Client: The target is 5-carboxymethyl-2-hydroxymuconate isomerase from an unclassified Rhizobacter.

Target sequence: MPVERMMRAVHDAALASELFTVGDVKIRVLVHEHSLVGGINADFVHVFAYVLTGRSEAERKTLSAGIVRGLAALMPAVQAVSCDVREMDRATFSNRRNAGID

Starting nanobody: QVQLVETGGGLVQPGGSLRLSCTASGFDFSSFPMTWYRQAPGKQRELVAVIGPDGGRTNYTDSVRGRFTISRDNTKNMVYLQMNSLKPEDTAVYYCNVAFAGSWGQGTQVTVSS

The predicted pose of the binder on its target:
Amino acid sequence: MPVERMMRAVHDAALASELFTVGDVKIRVLVHEHSLVGGINADFVHVFAYVLTGRSEAERKTLSAGIVRGLAALMPAVQAVSCDVREMDRATFSNRRNAGID
Amino acid sequence: QVQLVETGGGLVQPGGSLRLSCTASGFDFSSFPMTWYRQAPGKQRELVAVIGPDGGRTNYTDSVRGRFTISRDNTKNMVYLQMNSLKPEDTAVYYCNVAFAGSWGQGTQVTVSS
């Protein structure tokens, strides 16, 4: 698994969606040693993309489709590639800036 | 095999302009976003700009926003970076990229010096 290139594919797709400024995109990868797909030992890739509320369903679909397309091109042998977009509640989200640290 | 060839770099005075070009081959160019990165000596390679597959969506790192414009021509498999109001801190080797490329191209040197 080319972890650095996977992160770059997700990063480029996220920025191309225009939903984020560059500094807002944070990516990390957790690699699991053991996995089954359909009961058989096989790799799969799933992305959890968390975005603040306020993006339309169409915008979120554009993001997830772009991510899957980029990852599939990187890893054509991995058949199970998916991305789910989940919304974070803007009213309860905190970071350094809105918590008064910066 | 993905091939990316950058051209258009050079020496320019502060406040000047350059237009970089990137020729891409070996993949379905119009289906993927394209990026420009740059690397100054002793620094990590950093993102400069990204353009979506159809050219309609773009994003930029803050230090170049308003000065640089990324564009693409899907009929020619070309990506461009128009760089205006150049500053000494823009001095770097510039690379175009598609995320699944196995390696970087040679890049094109941009030097902004009085």
């Amino acid at each position: 698994m080319p972890v650095e290139r996977m992160m770059r594919a997700v990063h480029d797709a996220a920025l191309a969606s225009e939903l984020f400024t560059v500094g807002d995109v944070k990516i990390r990868v957790l690699v699991h040693e053991h996995s089954l797909v359909g009961g058989i030992n096989a790799d799969f890739v799933h992305v959890f993309a968390y975005v603040l509320t306020g993006r339309s369903e169409a915008e979120r679909k554009t993001l997830s489709a772009g991510i899957v397309r980029g990852l599939a091109a990187l890893m054509p042998a991995v058949q199970a590639v998916s991305c789910d977009v989940r919304e974070m509640d803007r009213a309860t989200f905190s970071n350094r800036r809105n918590a008064g640290i910066d | 095999q993905v091939q990316l060839v950058e051209t258009g770099g050079g020496l320019v005075q502060p406040g000047g302009s350059l237009r970089l070009s990137c020729t891409a081959s070996g993949f379905d160019f119009s289906s993927f976003p394209m990026t420009w990165y740059r690397q100054a000596p002793g620094k990590q390679r950093e993102l400069v700009a990204v353009i979506g597959p159809d050219g309609g969506r773009t994003n930029y790192t803050d230090s170049v926003r308003g000065r640089f414009t990324i564009s693409r021509d899907n009929t020619k498999n070309m990506v461009y970076l128009q760089m205006n109001s150049l500053k000494p801190e823009d001095t770097a080797v510039y690379y175009c990229n598609v995320a699944f490329a196995g390696s970087w191209g040679q890049g094109t040197q941009v030097t902004v010096s009085s």

Consultant: All structures and outcomes here are computed rather than measured, with each effect judged by comparing predicted interfaces.

Client: Numbering sequentially along each chain, what does asparagine in place of the binder's Thr58 do?

Consultant: It ranks about the same, so the starting design remains the running best. Both residues hydrogen-bond to target Glu18 through their backbone, which may explain why the side chain at this CDR2 position matters little.

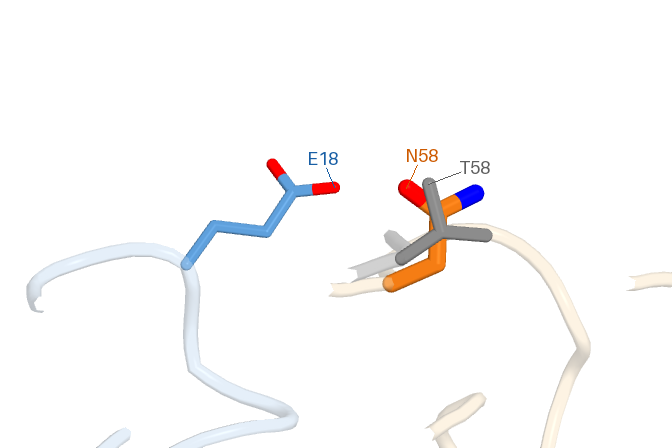
Asparagine in place of Thr58 beside target Glu18, with the old side chain gray, the new one orange and the target blue. Each close-up shows one of several predicted models, with close polar atoms joined by dashes; a bond that most other predictions lack is treated as absent in the text.

Client: What about phenylalanine in place of Arg57, with methionine in place of both Asn59 and Ala99?

Consultant: That variant ranks far worse. Originally, Arg57 in CDR2 rests against target Ser17 and Glu18, while Asn59 hydrogen-bonds to the target backbone at Leu15 and Phe20. Ala99 in CDR3 lies against target Arg8 and Ala9. After the edits, the binder cannot be placed reliably, and no single edit can be blamed.

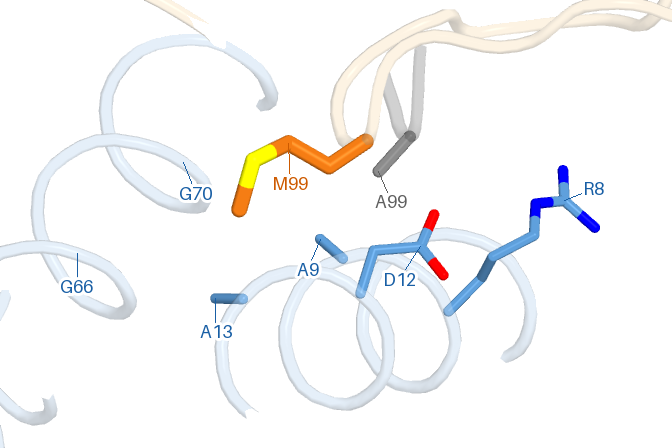
Methionine in place of Ala99, with target Arg8, Ala9 and Asp12.

Client: And leucine in place of Asn59, alone?

Consultant: This is predicted to be very harmful, leaving no dependable pose. Leucine is close to asparagine in size but lacks its amide, so the likely cost is the hydrogen bonding to the target's backbone.

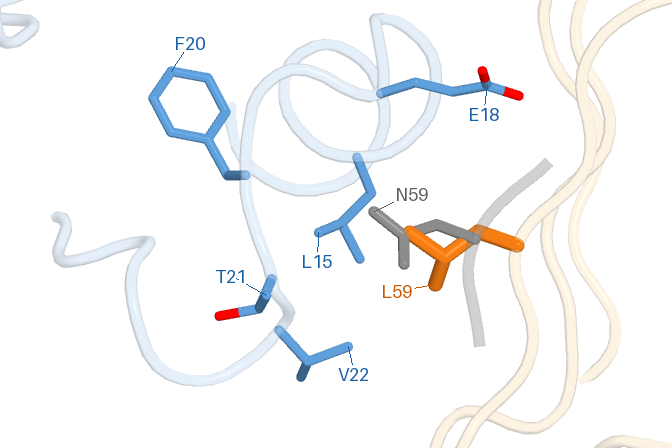
Leucine in place of Asn59, with target Leu15, Phe20 and Val22.

Client: How does lysine in place of Thr58 fare?

Consultant: The ranking hardly moves. The backbone hydrogen bond to target Glu18 survives again, even with a long, charged side chain.

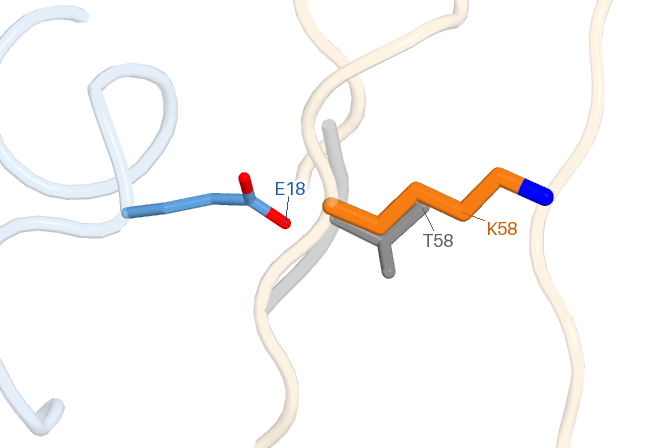
Lysine in place of Thr58, with target Glu18.

Client: What about isoleucine in place of Ser31, in CDR1?

Consultant: It is predicted to be harmless, but brings no gain and is not kept. Serine has no consistent contact, and isoleucine only grazes target Ala73, probably burying too little surface to matter.

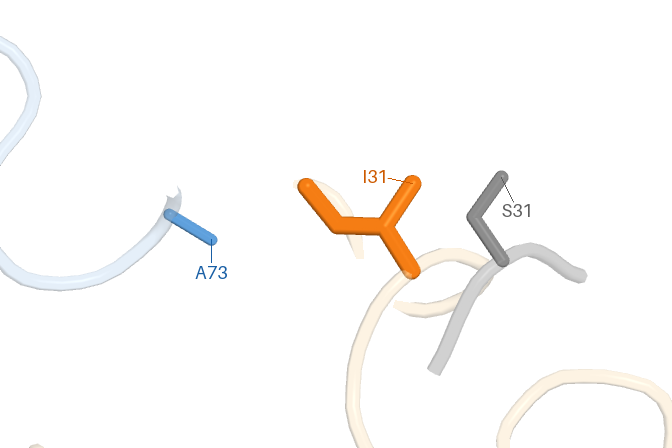
Isoleucine in place of Ser31, with target Ala73.

Client: And lysine in place of Arg57?

Consultant: This variant ranks better and becomes the running best. Lysine lies against target Ser17 and Glu18, as arginine does, keeping a positive charge near the glutamate. The unchanged contacts do not explain the gain.

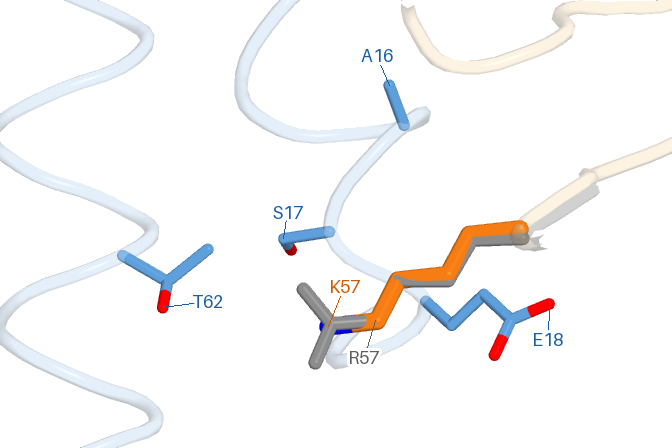
Lysine in place of Arg57, with target Ala16, Ser17 and Glu18.

Client: What happens with alanine in place of Phe100, in CDR3?

Consultant: It ranks far better and is carried forward. Phenylalanine leans on target Ala73 and Leu74, whereas alanine makes a backbone hydrogen bond to target Arg5. The binder's Phe32 now reaches Leu74, although its Pro33 loses target Ala16 and its Thr35 loses target Asp12. Removing the ring may let the loops settle more comfortably against the target's helices.

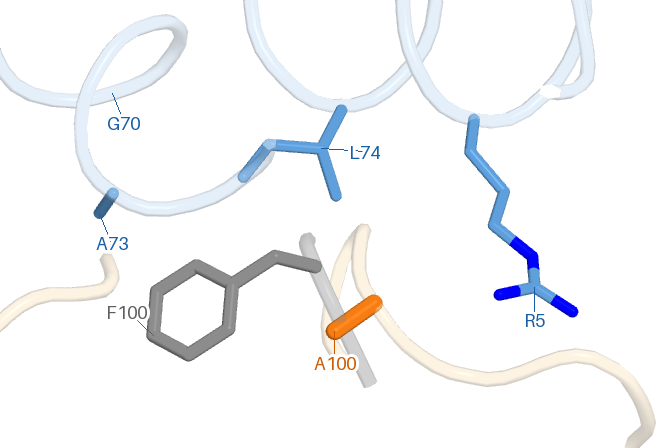
Alanine in place of Phe100, with target Arg5, Ala73 and Leu74.

Client: Next door, what about isoleucine in place of Ala99?

Consultant: The result ranks far worse than the running best. Alanine nestles against target Arg8 and Ala9, with a backbone hydrogen bond to Arg8. Isoleucine's backbone bonds to target Arg5 instead, and the residue meets target Ala9, Gly70 and Leu74. Contacts come and go elsewhere: binder Tyr37 gains target Arg8, for example, while binder Phe32 and Leu47 lose target Leu74 and Val22, respectively. The branched side chain seems too large to fit without shifting the interface.

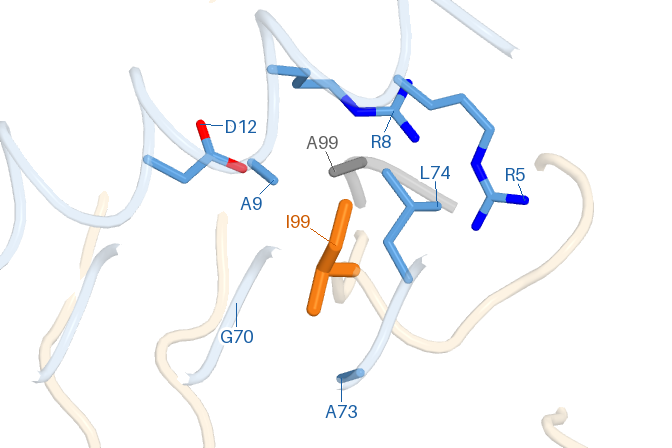
Isoleucine in place of Ala99, with target Arg5, Arg8, Ala9, Gly70 and Leu74.

Client: And arginine in place of Gly56?

Consultant: The predicted effect is neutral. With either residue, this CDR2 position only brushes target Glu18, so the added charge apparently finds no firm partner.

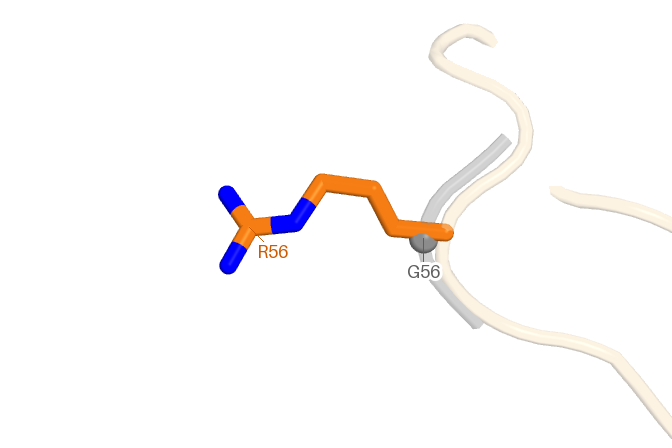
Arginine in place of Gly56, with no target residue near enough to draw.

Client: What does lysine in place of Gly102 do?

Consultant: It ranks level with the running best. Glycine in CDR3 scarcely reaches target Arg5. Lysine presses against it, but brings two positive charges together, and binder Ala100 loses its hydrogen bond to that arginine. The gains and costs may cancel.

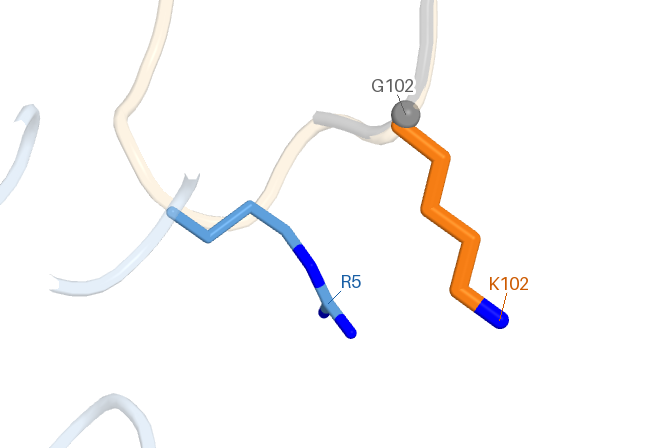
Lysine in place of Gly102, with target Arg5.

Client: How about tyrosine in place of Pro33, leucine in place of Gly52 and glycine in place of Ala100?

Consultant: Together they are predicted to be very harmful. Beforehand, Pro33 in CDR1 rests on target Asp12, Gly52 in CDR2 skims target Ala16, and Ala100 bonds to target Arg5. Afterwards, the binder's placement is uncertain. Added bulk or a floppier CDR3 could be responsible, but this variant cannot separate them.

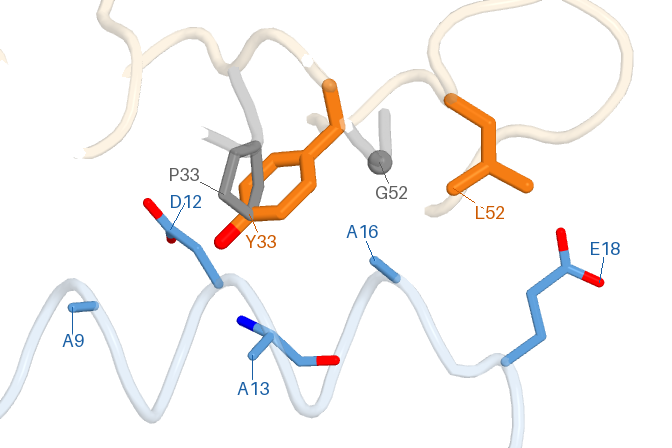
Tyrosine in place of Pro33 and leucine in place of Gly52, with target Asp12, Ala13 and Ala16.

Client: And valine in place of Pro33, asparagine in place of Ala101 and serine in place of Gly102?

Consultant: This combination ranks better, and all three edits join the running best. Valine keeps the contact with target Asp12 and adds target Ala16, a natural partner for a small hydrophobic side chain. In CDR3, Asn101 retains the backbone hydrogen bond to target Arg8, Ser102 stays at the fringe of target Arg5, and Ala100 loses its bond to Arg5. Valine's extra contact may contribute, but the credit belongs to the set.

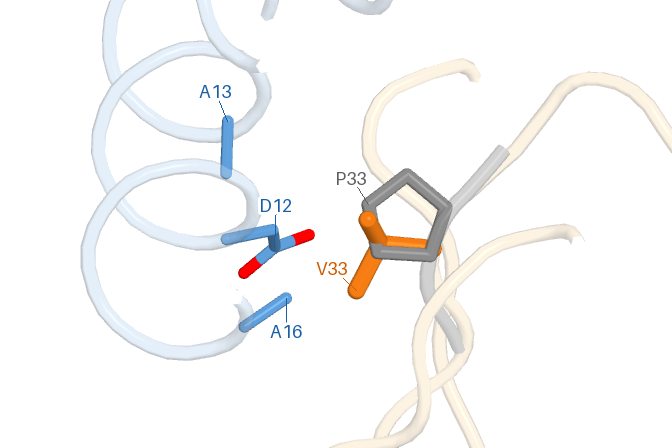
Valine in place of Pro33, with target Asp12, Ala13 and Ala16.

Client: What about arginine in place of Asn59?

Consultant: It ranks far worse. The hydrogen bonds to target Leu15 and Phe20 disappear, and arginine ends up in faint contact with target Ala72 and Ala73. Taken with leucine, this suggests that the position needs both short reach and hydrogen bonding.

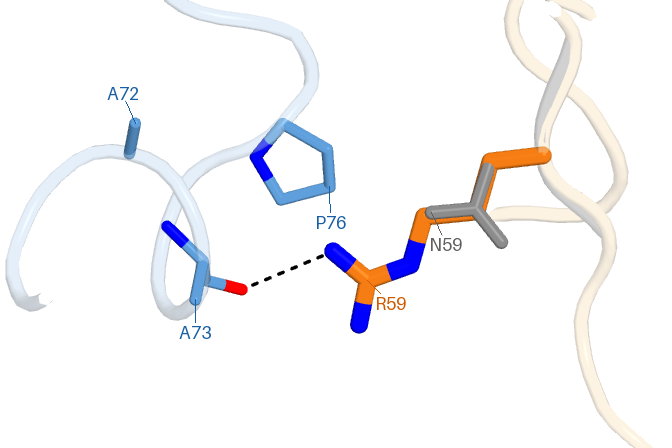
Arginine in place of Asn59, with the old binder overlaid on the new pose near target Ala72, Ala73 and Pro76.

Client: How does asparagine in place of Ser31 compare?

Consultant: It comes out about even and is not kept. Serine now grazes target Ala73, whereas asparagine hydrogen-bonds to target Arg69, which also gains a salt bridge with binder Asp54. Why these additions bring no benefit is unclear.

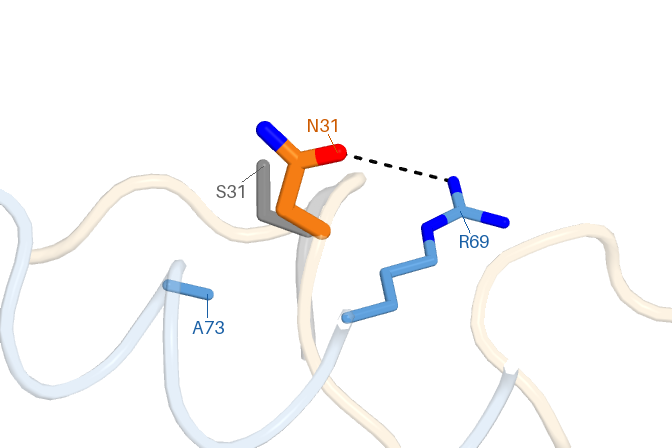
Asparagine in place of Ser31, with target Arg69 and Ala73.

Client: And aspartate in place of Gly52?

Consultant: That edit is predicted to be very harmful. Glycine lightly touches target Ala16, while aspartate finds no lasting contact and the binder adopts a different pose. There may be little room for a side chain here, especially a charged one.

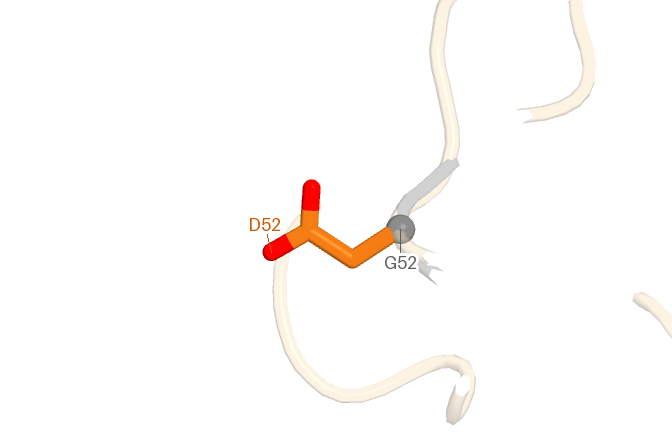
Aspartate in place of Gly52, with the old binder overlaid on the new pose and no target residue near enough to draw.

Client: What about glutamine in place of Ser102?

Consultant: The ranking is essentially unchanged, so serine stays. Both residues make only glancing contact with target Arg5, consistent with a tolerant position at the edge.

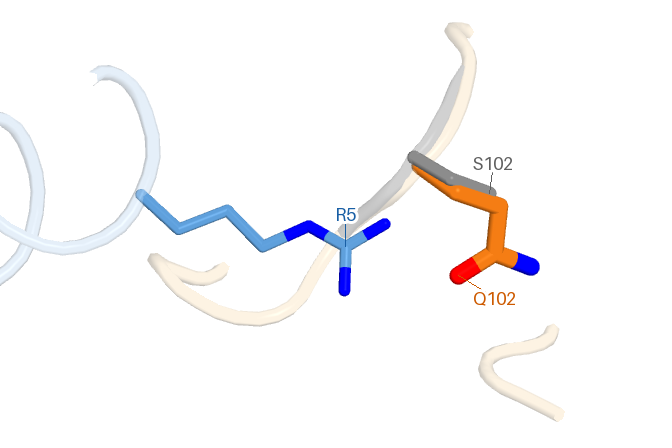
Glutamine in place of Ser102, with target Arg5.

Client: Which design is best overall?

Consultant: The one carrying Val33, Lys57, Ala100, Asn101 and Ser102. It ranks far better than the start, and its interface is predicted with confidence.

Its sequence: QVQLVETGGGLVQPGGSLRLSCTASGFDFSSFVMTWYRQAPGKQRELVAVIGPDGGKTNYTDSVRGRFTISRDNTKNMVYLQMNSLKPEDTAVYYCNVAANSSWGQGTQVTVSS

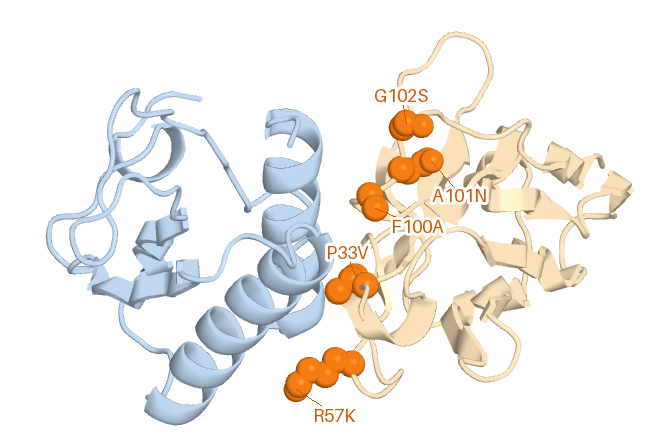
The whole final complex, with the target pale blue, the binder pale orange and side chains that differ from the start as orange spheres.

Client: So what does this target want from a binder?

Consultant: The predictions favor hydrophobic contacts from binder Phe32 to target Ala73 and Leu74, from binder Val50 to target Leu15 and Ala16, and from framework Leu47 to target Val22. Binder Val33, favored as part of a set, covers target Asp12 and Ala16.

Among polar contacts, they favor the short amide of binder Asn59 against the target backbone at Leu15 and Phe20, and binder Lys57, which forms a salt bridge with target Glu18 in the final model. Binder positions 58 and 101 bond through their backbones to target Glu18 and Arg8, respectively, and keep those bonds with different side chains.

They also favor small residues in the binder: glycine at 52 and alanine at 99 and 100. Avoid adding bulk there or replacing Asn59, and expect little from single edits at 31, 56, 58 or 102.